A minibinder against a DUF1937 domain-containing protein

A phenylalanine ends the chain of the target, a bacterial DUF1937 domain-containing protein, and shares the binding site with its N-terminal strands. All structures and outcomes here were computed, not measured.

Target sequence: MESITLGGVTVVMANRTYVYVAGPYMGQKRLHDFRDYEEIDRNISRAREAAAFLANSNVPYFCPHLNSAHFEVITPNVKPEYWYQMDIELLKPASAILLLGGWEDSKGTLKEIEVARELHIPVFYPEERDELVEWWKEGFF

Starting binder: SLSSQEIMDRLKELKKIAGDDKRAQYKLLIAAILALRQAGADVSPAKKKLDELMKKDPDVARMYQKISNFFKKEGGNVKALLDFVRKEVS

Backbone model:
């Protein structure tokens, strides 16, 4: 990675990556030991709407909800820790995180926020997505 | 429009012209941050350091305002920015 030092400050030539979309996936309720798949689908739809907003704004994104949508049905032996660890590794290089509605009640999302804070990845709340787009277009100022 | 590599190459040339002139190097730092950001680079760590410098030194803050205002007036034209700063450090 190329750099230049000017006035005692090093400027690194590193590219922006993408916005990580984070929010609830599993529902709050379980029905007779089954996941609430209607709630899961609603959460996926909310994530898709946010990803479409970013795409329409020419902001690159990664959205775990869309990457593995409904995979819990077709990968029954995969433990939740696999998905969490994979998603954390994809969060780490992200330039920002965009939260979806309901994030306050999602343990997985709260853990992602904690990781973002530790790595100094900016966190944008659902009502701040227009600010995120402006911030992205102005080069993170 | 200039690529990030072309910007870096021009900044390295300008650094040689500026030599050990600290004021010239601060002007180049400001230009580097603005130009590389415009080209899509993540300059947030360097910008944080520049913000710290501006808090400690009002002259650096005035340089930032002057150079940033020129860049905005020119519509984010990186070539114009680098030409402007070249005159400032020559």
């Amino acid at each position: 990675m190329e750099s230049i030092t000017l006035g005692g400050v090093t400027v690194v030539m590193a590219n922006r990556t993408y916005v990580y979309v984070a929010g609830p996936y599993m529902g709050q309720k379980r029905l007779h030991d089954f996941r609430d798949y209607e709630e899961i689908d609603r959460n996926i739809s909310r994530a898709r709407e946010a990803a479409a907003f970013l795409a329409n704004s020419n902001v690159p994104y990664f959205c775990p909800h869309l990457n593995s949508a409904h995979f819990e049905v077709i990968t029954p032996n995969v433990k939740p820790e696999y998905w969490y660890q994979m998603d954390i590794e994809l969060l780490k290089p992200a330039s920002a995180i965009l939260l979806l509605g309901g994030w306050e009640d999602s343990k997985g999302t709260l853990k992602e926020i904690e990781v973002a804070r530790e790595l100094h990845i900016p966190v944008f709340y659902p009502e701040e997505r227009d600010e995120l787009v402006e911030w992205w277009k102005e080069g993170f100022f | 429009s200039l690529s990030s590599q072309e910007i870096m190459d021009r900044l390295k040339e300008l650094k040689k012209i500026a030599g050990d002139d600290k004021r010239a190097q601060y002007k180049l730092l400001i230009a580097a941050i603005l130009a590389l950001r415009q080209a899509g680079a993540d300059v947030s760590p360097a910008k944080k350091k520049l913000d710290e410098l501006m808090k400690k030194d009002p002259d650096v803050a005035r340089m930032y305002q002057k150079i940033s205002n020129f860049f905005k007036k020119e519509g984010g034209n990186v070539k114009a920015l680098l030409d402007f700063v070249r005159k400032e450090v020559s």

Each trial altered the baseline, the best design so far. Substitutions always refer to the binder.

Trial 1 made L29V in helix 2, where leucine rested against target L6 and V9. With it in place, the target was predicted to be engaged worse than by the baseline. The variant could not be placed reliably; perhaps the shorter valine filled this nonpolar patch less well.

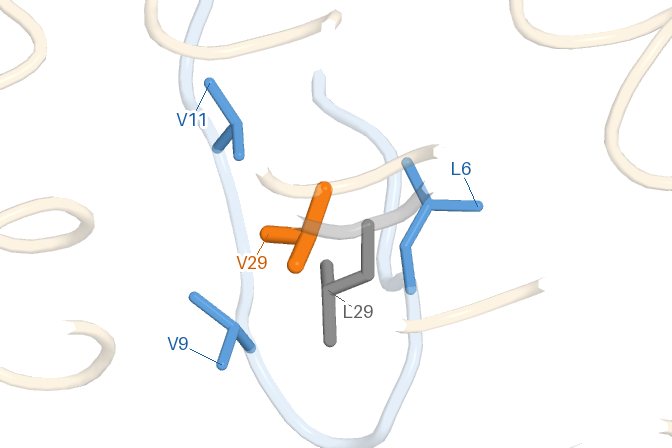
L29V, with the old side chain gray, the new one orange, and target L6, V9 and V11 blue. Each close-up shows one of several predicted models, with close polar atoms joined by dashes; the description keeps to bonds found in a majority of the models.

Trial 2 made D42L at a loop aspartate that touched target F140 and shared a backbone hydrogen bond with target A14. Predicted affinity hardly moved, and the baseline stayed. Leucine kept that bond, which needs no particular side chain, and leaned on target R16 and W135.

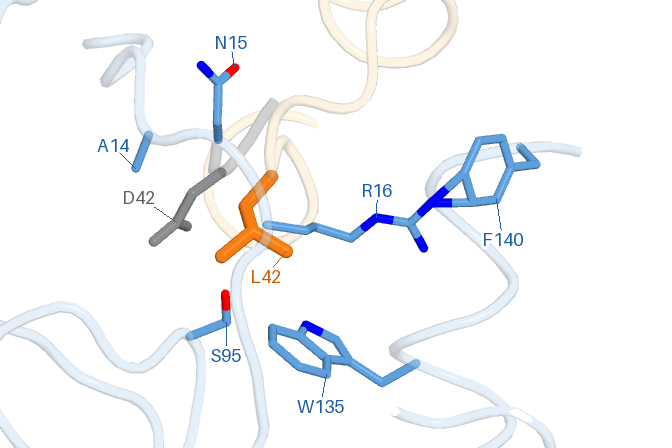
D42L beside target A14, R16, W135 and F140.

Trial 3 combined L29Y, at the contact with target L6 and V9, and D42K, beside target A14 and F140. Following these substitutions, modelled binding was reduced. No dependable pose emerged, and neither change could be blamed alone.

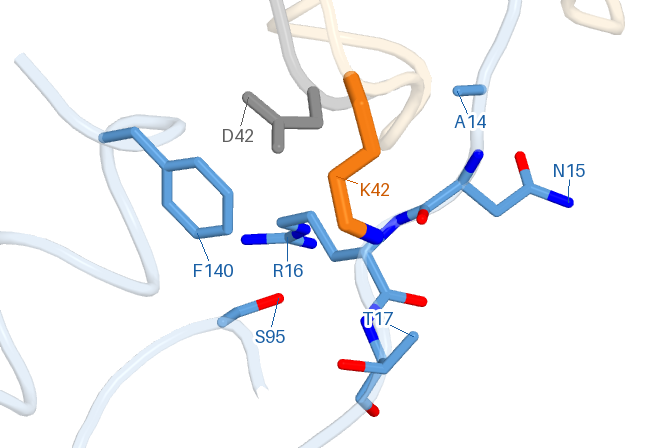
D42K overlaid on the baseline pose, near target A14, R16 and F140.

Trial 4 made A41Q at a loop alanine that grazed target A14. Applied to the baseline, it favored predicted binding and was carried forward. Glutamine lay against target M13 and hydrogen-bonded to the A14 backbone. The binder shifted, losing the backbone bonds of its G40 and D42 and the contact of its R37 with target G139. The longer polar side chain's gains apparently outweighed those losses.

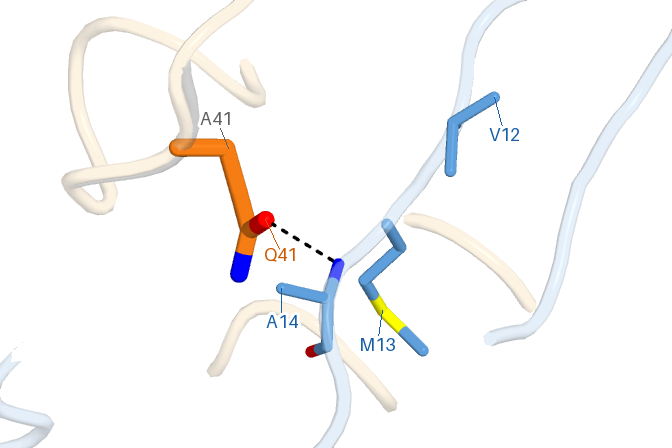
A41Q in the new pose, with target V12, M13 and A14.

Trial 5 paired L11Y and K12E in helix 1. The leucine brushed target I4, and the lysine formed a salt bridge with target E2. When both were introduced, the computed verdict was severe impairment. The pose was uncertain, but glutamate may have repelled E2, and tyrosine may have been too bulky.

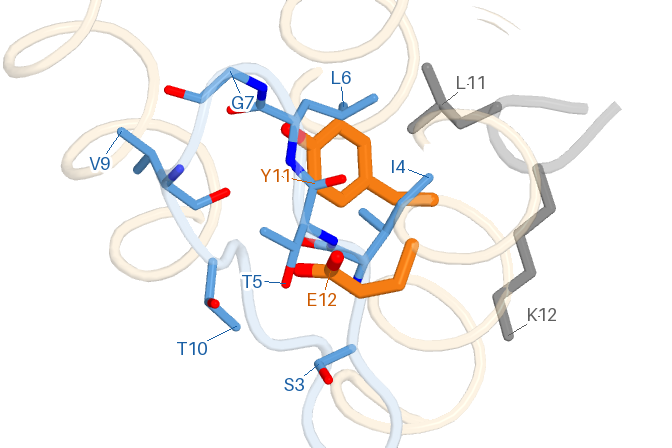
L11Y and K12E overlaid on the baseline pose, near target I4, T5 and L6.

Trial 6 made L11A and the loop substitution V43I, at residues in faint contact with target I4 and V11, respectively. With these in place, modelled engagement was worse than the baseline's. Both contacts remained faint, leaving the loss unexplained.

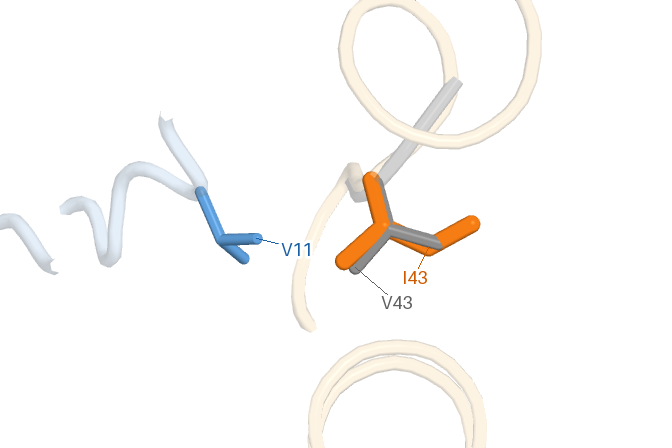
V43I in the variant's pose, beside target V11.

Trial 7 joined L11W, near target I4, with Q41K, replacing the glutamine that met target M13 and A14. Under this pair, predicted affinity fell steeply. No reliable pose was found; excess bulk or loss of the glutamine's hydrogen bond could have been responsible.

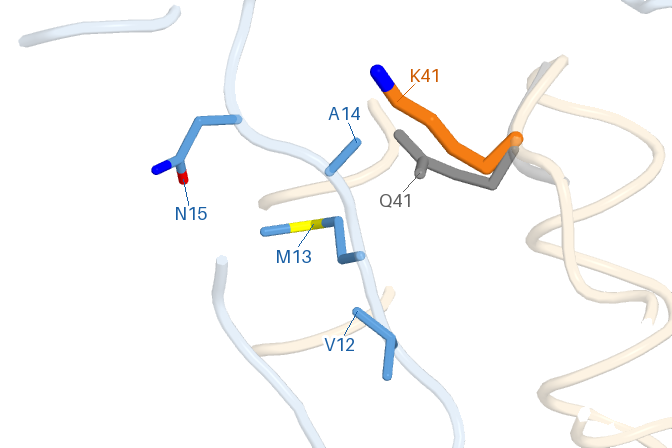
Q41K overlaid on the baseline pose, near target M13, A14 and N15.

Trial 8 made L29N at the leucine lying on target L6 and V9. Following this substitution, computed binding was reduced. The binder sat differently, with asparagine against target F140 and F141. A polar amide probably suited the original hydrophobic patch poorly.

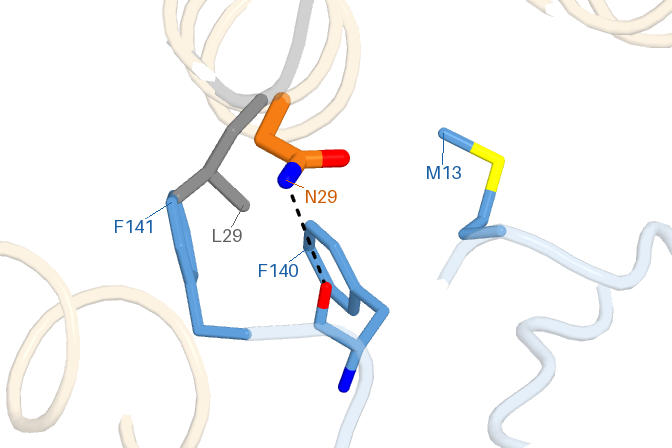
L29N in the variant's pose, with target M13, F140 and F141.

Trial 9 combined L29V, again at target L6 and V9, with Q38N, at a helix 2 glutamine lacking a consistent partner. Applied together, they disfavored predicted binding. In a shifted pose, valine retained both contacts and asparagine reached target F141. Since L29V alone had also lost ground, valine was the likelier cause.

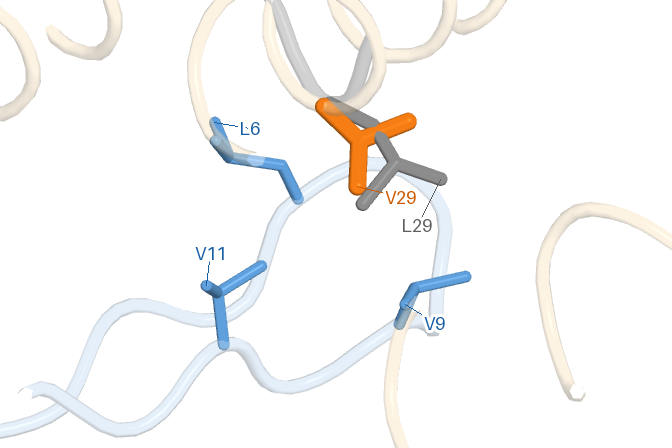
L29V in the variant's pose, with target L6, V9 and V11.

Trial 10 made G40Y at a loop glycine that by then had no lasting target contact. The computed verdict was essentially no change, so glycine stayed. The pose shifted, and the tyrosine backbone bonded to that of target R16. Other contacts formed too, but binder S4 and Q41 left target M13, perhaps cancelling the gains.

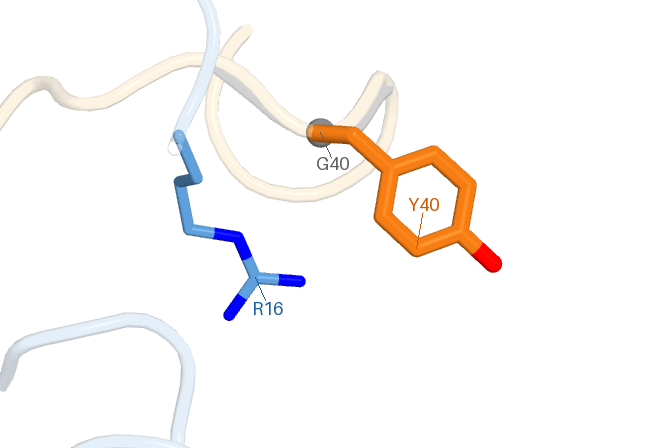
G40Y in the variant's pose, beside target R16.

Trial 11 made S4F, where the helix 1 serine touched target M13, and G40S at the unengaged glycine. With both in place, the target was expected to be held less well than by the baseline. The binder could not be positioned confidently, so contacts offered no explanation.

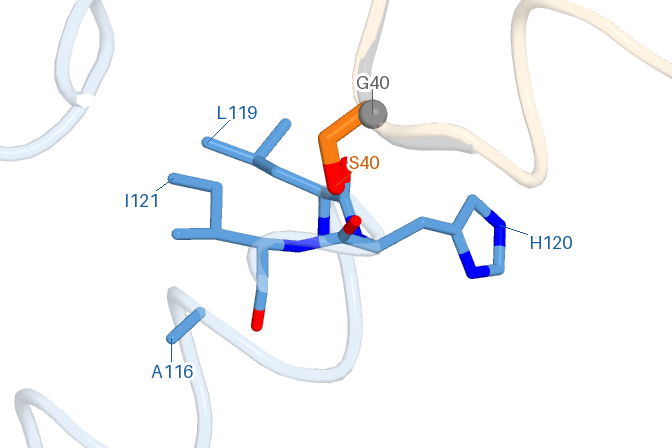
G40S overlaid on the baseline pose, with target L119, H120 and I121.

Trial 12 made S4A, at the same contact with target M13, and R37H, at a helix 2 arginine then without a stable partner. Under these substitutions, predicted affinity rose sharply, and both entered the baseline. Alanine only skimmed M13. In a shifted pose, histidine nestled against target W135, G139 and F140 and hydrogen-bonded to target R16 and the W135 backbone. Binder I33 and L34 also reached F140, and G40 regained its backbone bond to R16. A compact ring plausibly suited this aromatic patch better than a positive charge near R16, although neither substitution was tested alone.

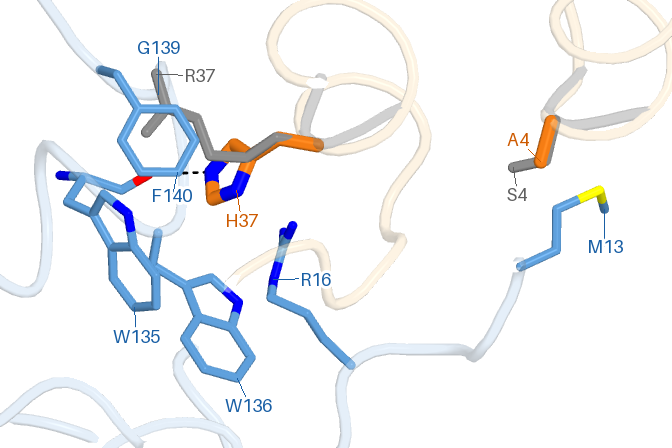
R37H and S4A in the new pose, with target M13, R16, W135 and F140.

Trial 13 paired D42N with D51M. Binder D42 now touched target R16 and hydrogen-bonded to target A14 and S95, while D51 in helix 3 had no regular partner. Following the change, modelled binding was greatly reduced. Methionine reached target F141, but asparagine lacked the S95 bond, and binder H37 lost its F140 contact and one bond to R16. Disturbing this network probably cost more than methionine added.

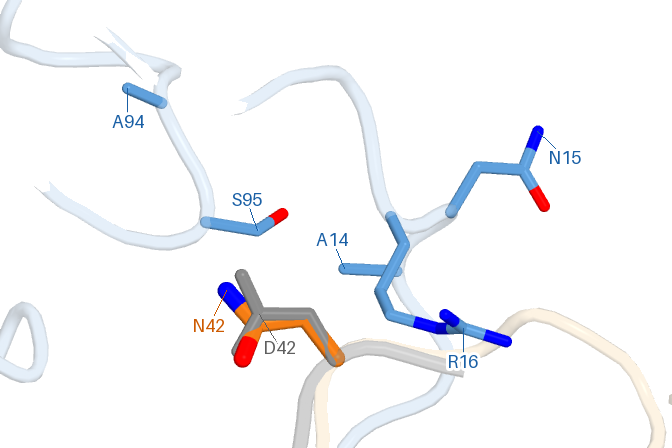
D42N among target A14, R16 and S95.

Trial 14 made H37F at the histidine set among target R16, W135, G139 and F140. Applied to the baseline, it was about neutral for predicted binding, and histidine stayed. Phenylalanine gave up the side-chain hydrogen bonds but kept those neighbors and added target W136, suggesting that ring packing could compensate.

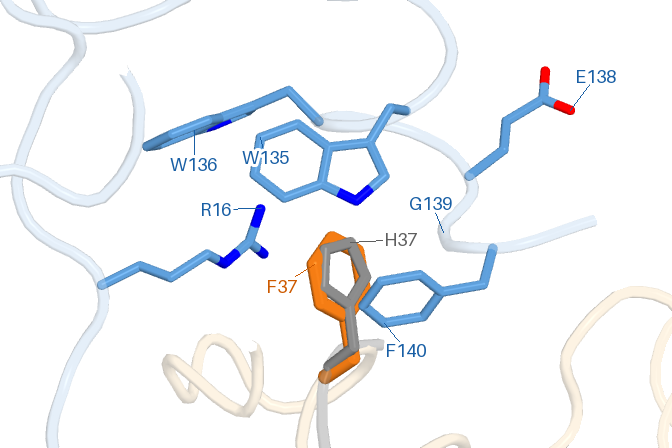
H37F among target R16, W135, W136 and F140.

Trial 15 combined D42N, at the aspartate bonded to target A14 and S95, with K47Q, whose helix 3 lysine rested on target F140. The computed verdict was impairment. Glutamine made no persistent contact, the S95 bond vanished again, and binder I33 and H37 again left F140. The repetition suggested that the aspartate mattered, though D42N was never isolated.

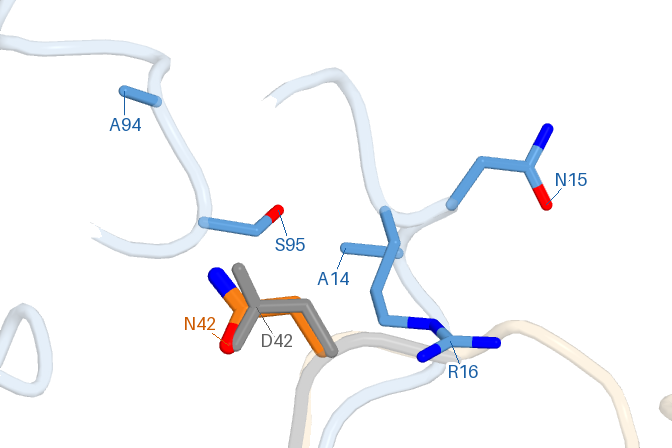
D42N beside target N15, R16 and S95.

Trial 16 made M8R and Q38E. The helix 1 methionine lay across target E2, S3, I4 and M13, while the glutamine grazed target K137 and E138. With both in place, predicted engagement was far worse than the baseline's. Arginine bonded to the S3 backbone and formed a salt bridge with E2, but left I4, and binder K12 lost its own bridge. Glutamate found no steady partner. Hydrophobic packing seemed to have been sacrificed merely to exchange salt bridges, though Q38E may have contributed.

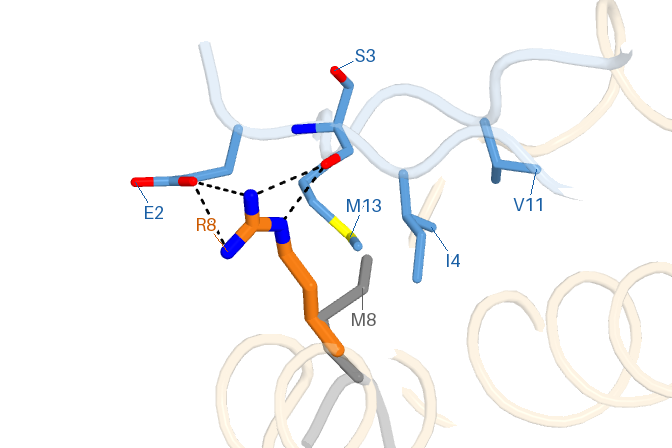
M8R with target E2, S3, I4 and M13.

The best design came from trial 12, carried S4A, R37H and A41Q, and was predicted to bind far better than the start, with a confidently modelled interface.

Final binder: SLSAQEIMDRLKELKKIAGDDKRAQYKLLIAAILALHQAGQDVSPAKKKLDELMKKDPDVARMYQKISNFFKKEGGNVKALLDFVRKEVS

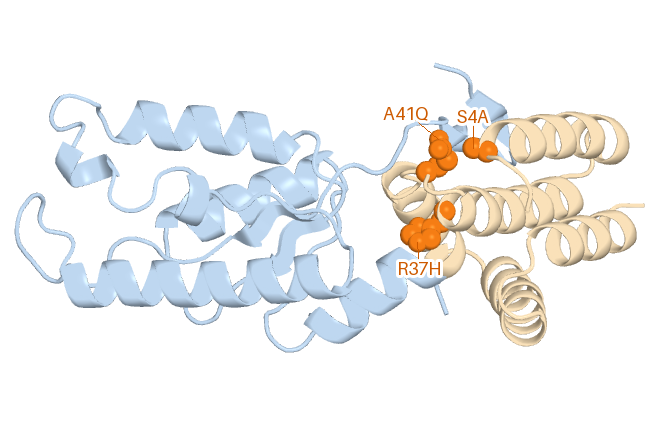
The final complex, with the target pale blue, the binder pale orange, and side chains changed from the start as orange spheres.

Overall, the predictions favored a binder that gripped both the target's N-terminal strands and its aromatic tail. At the strands, they favored binder L29 against target L6 and V9 and, on evidence from paired substitutions, nonpolar M8 against target I4 and positive K12 beside target E2. At the tail, they favored a ring at binder position 37, either histidine or phenylalanine, against target W135 and F140. In the binder's loop, they favored glutamine at 41 to reach the target A14 backbone and probably aspartate at 42 once it could bond to target S95. They argued against shorter or polar residues at 29 and, less certainly, against replacing L11, reversing the charge at 12 or putting arginine at 8.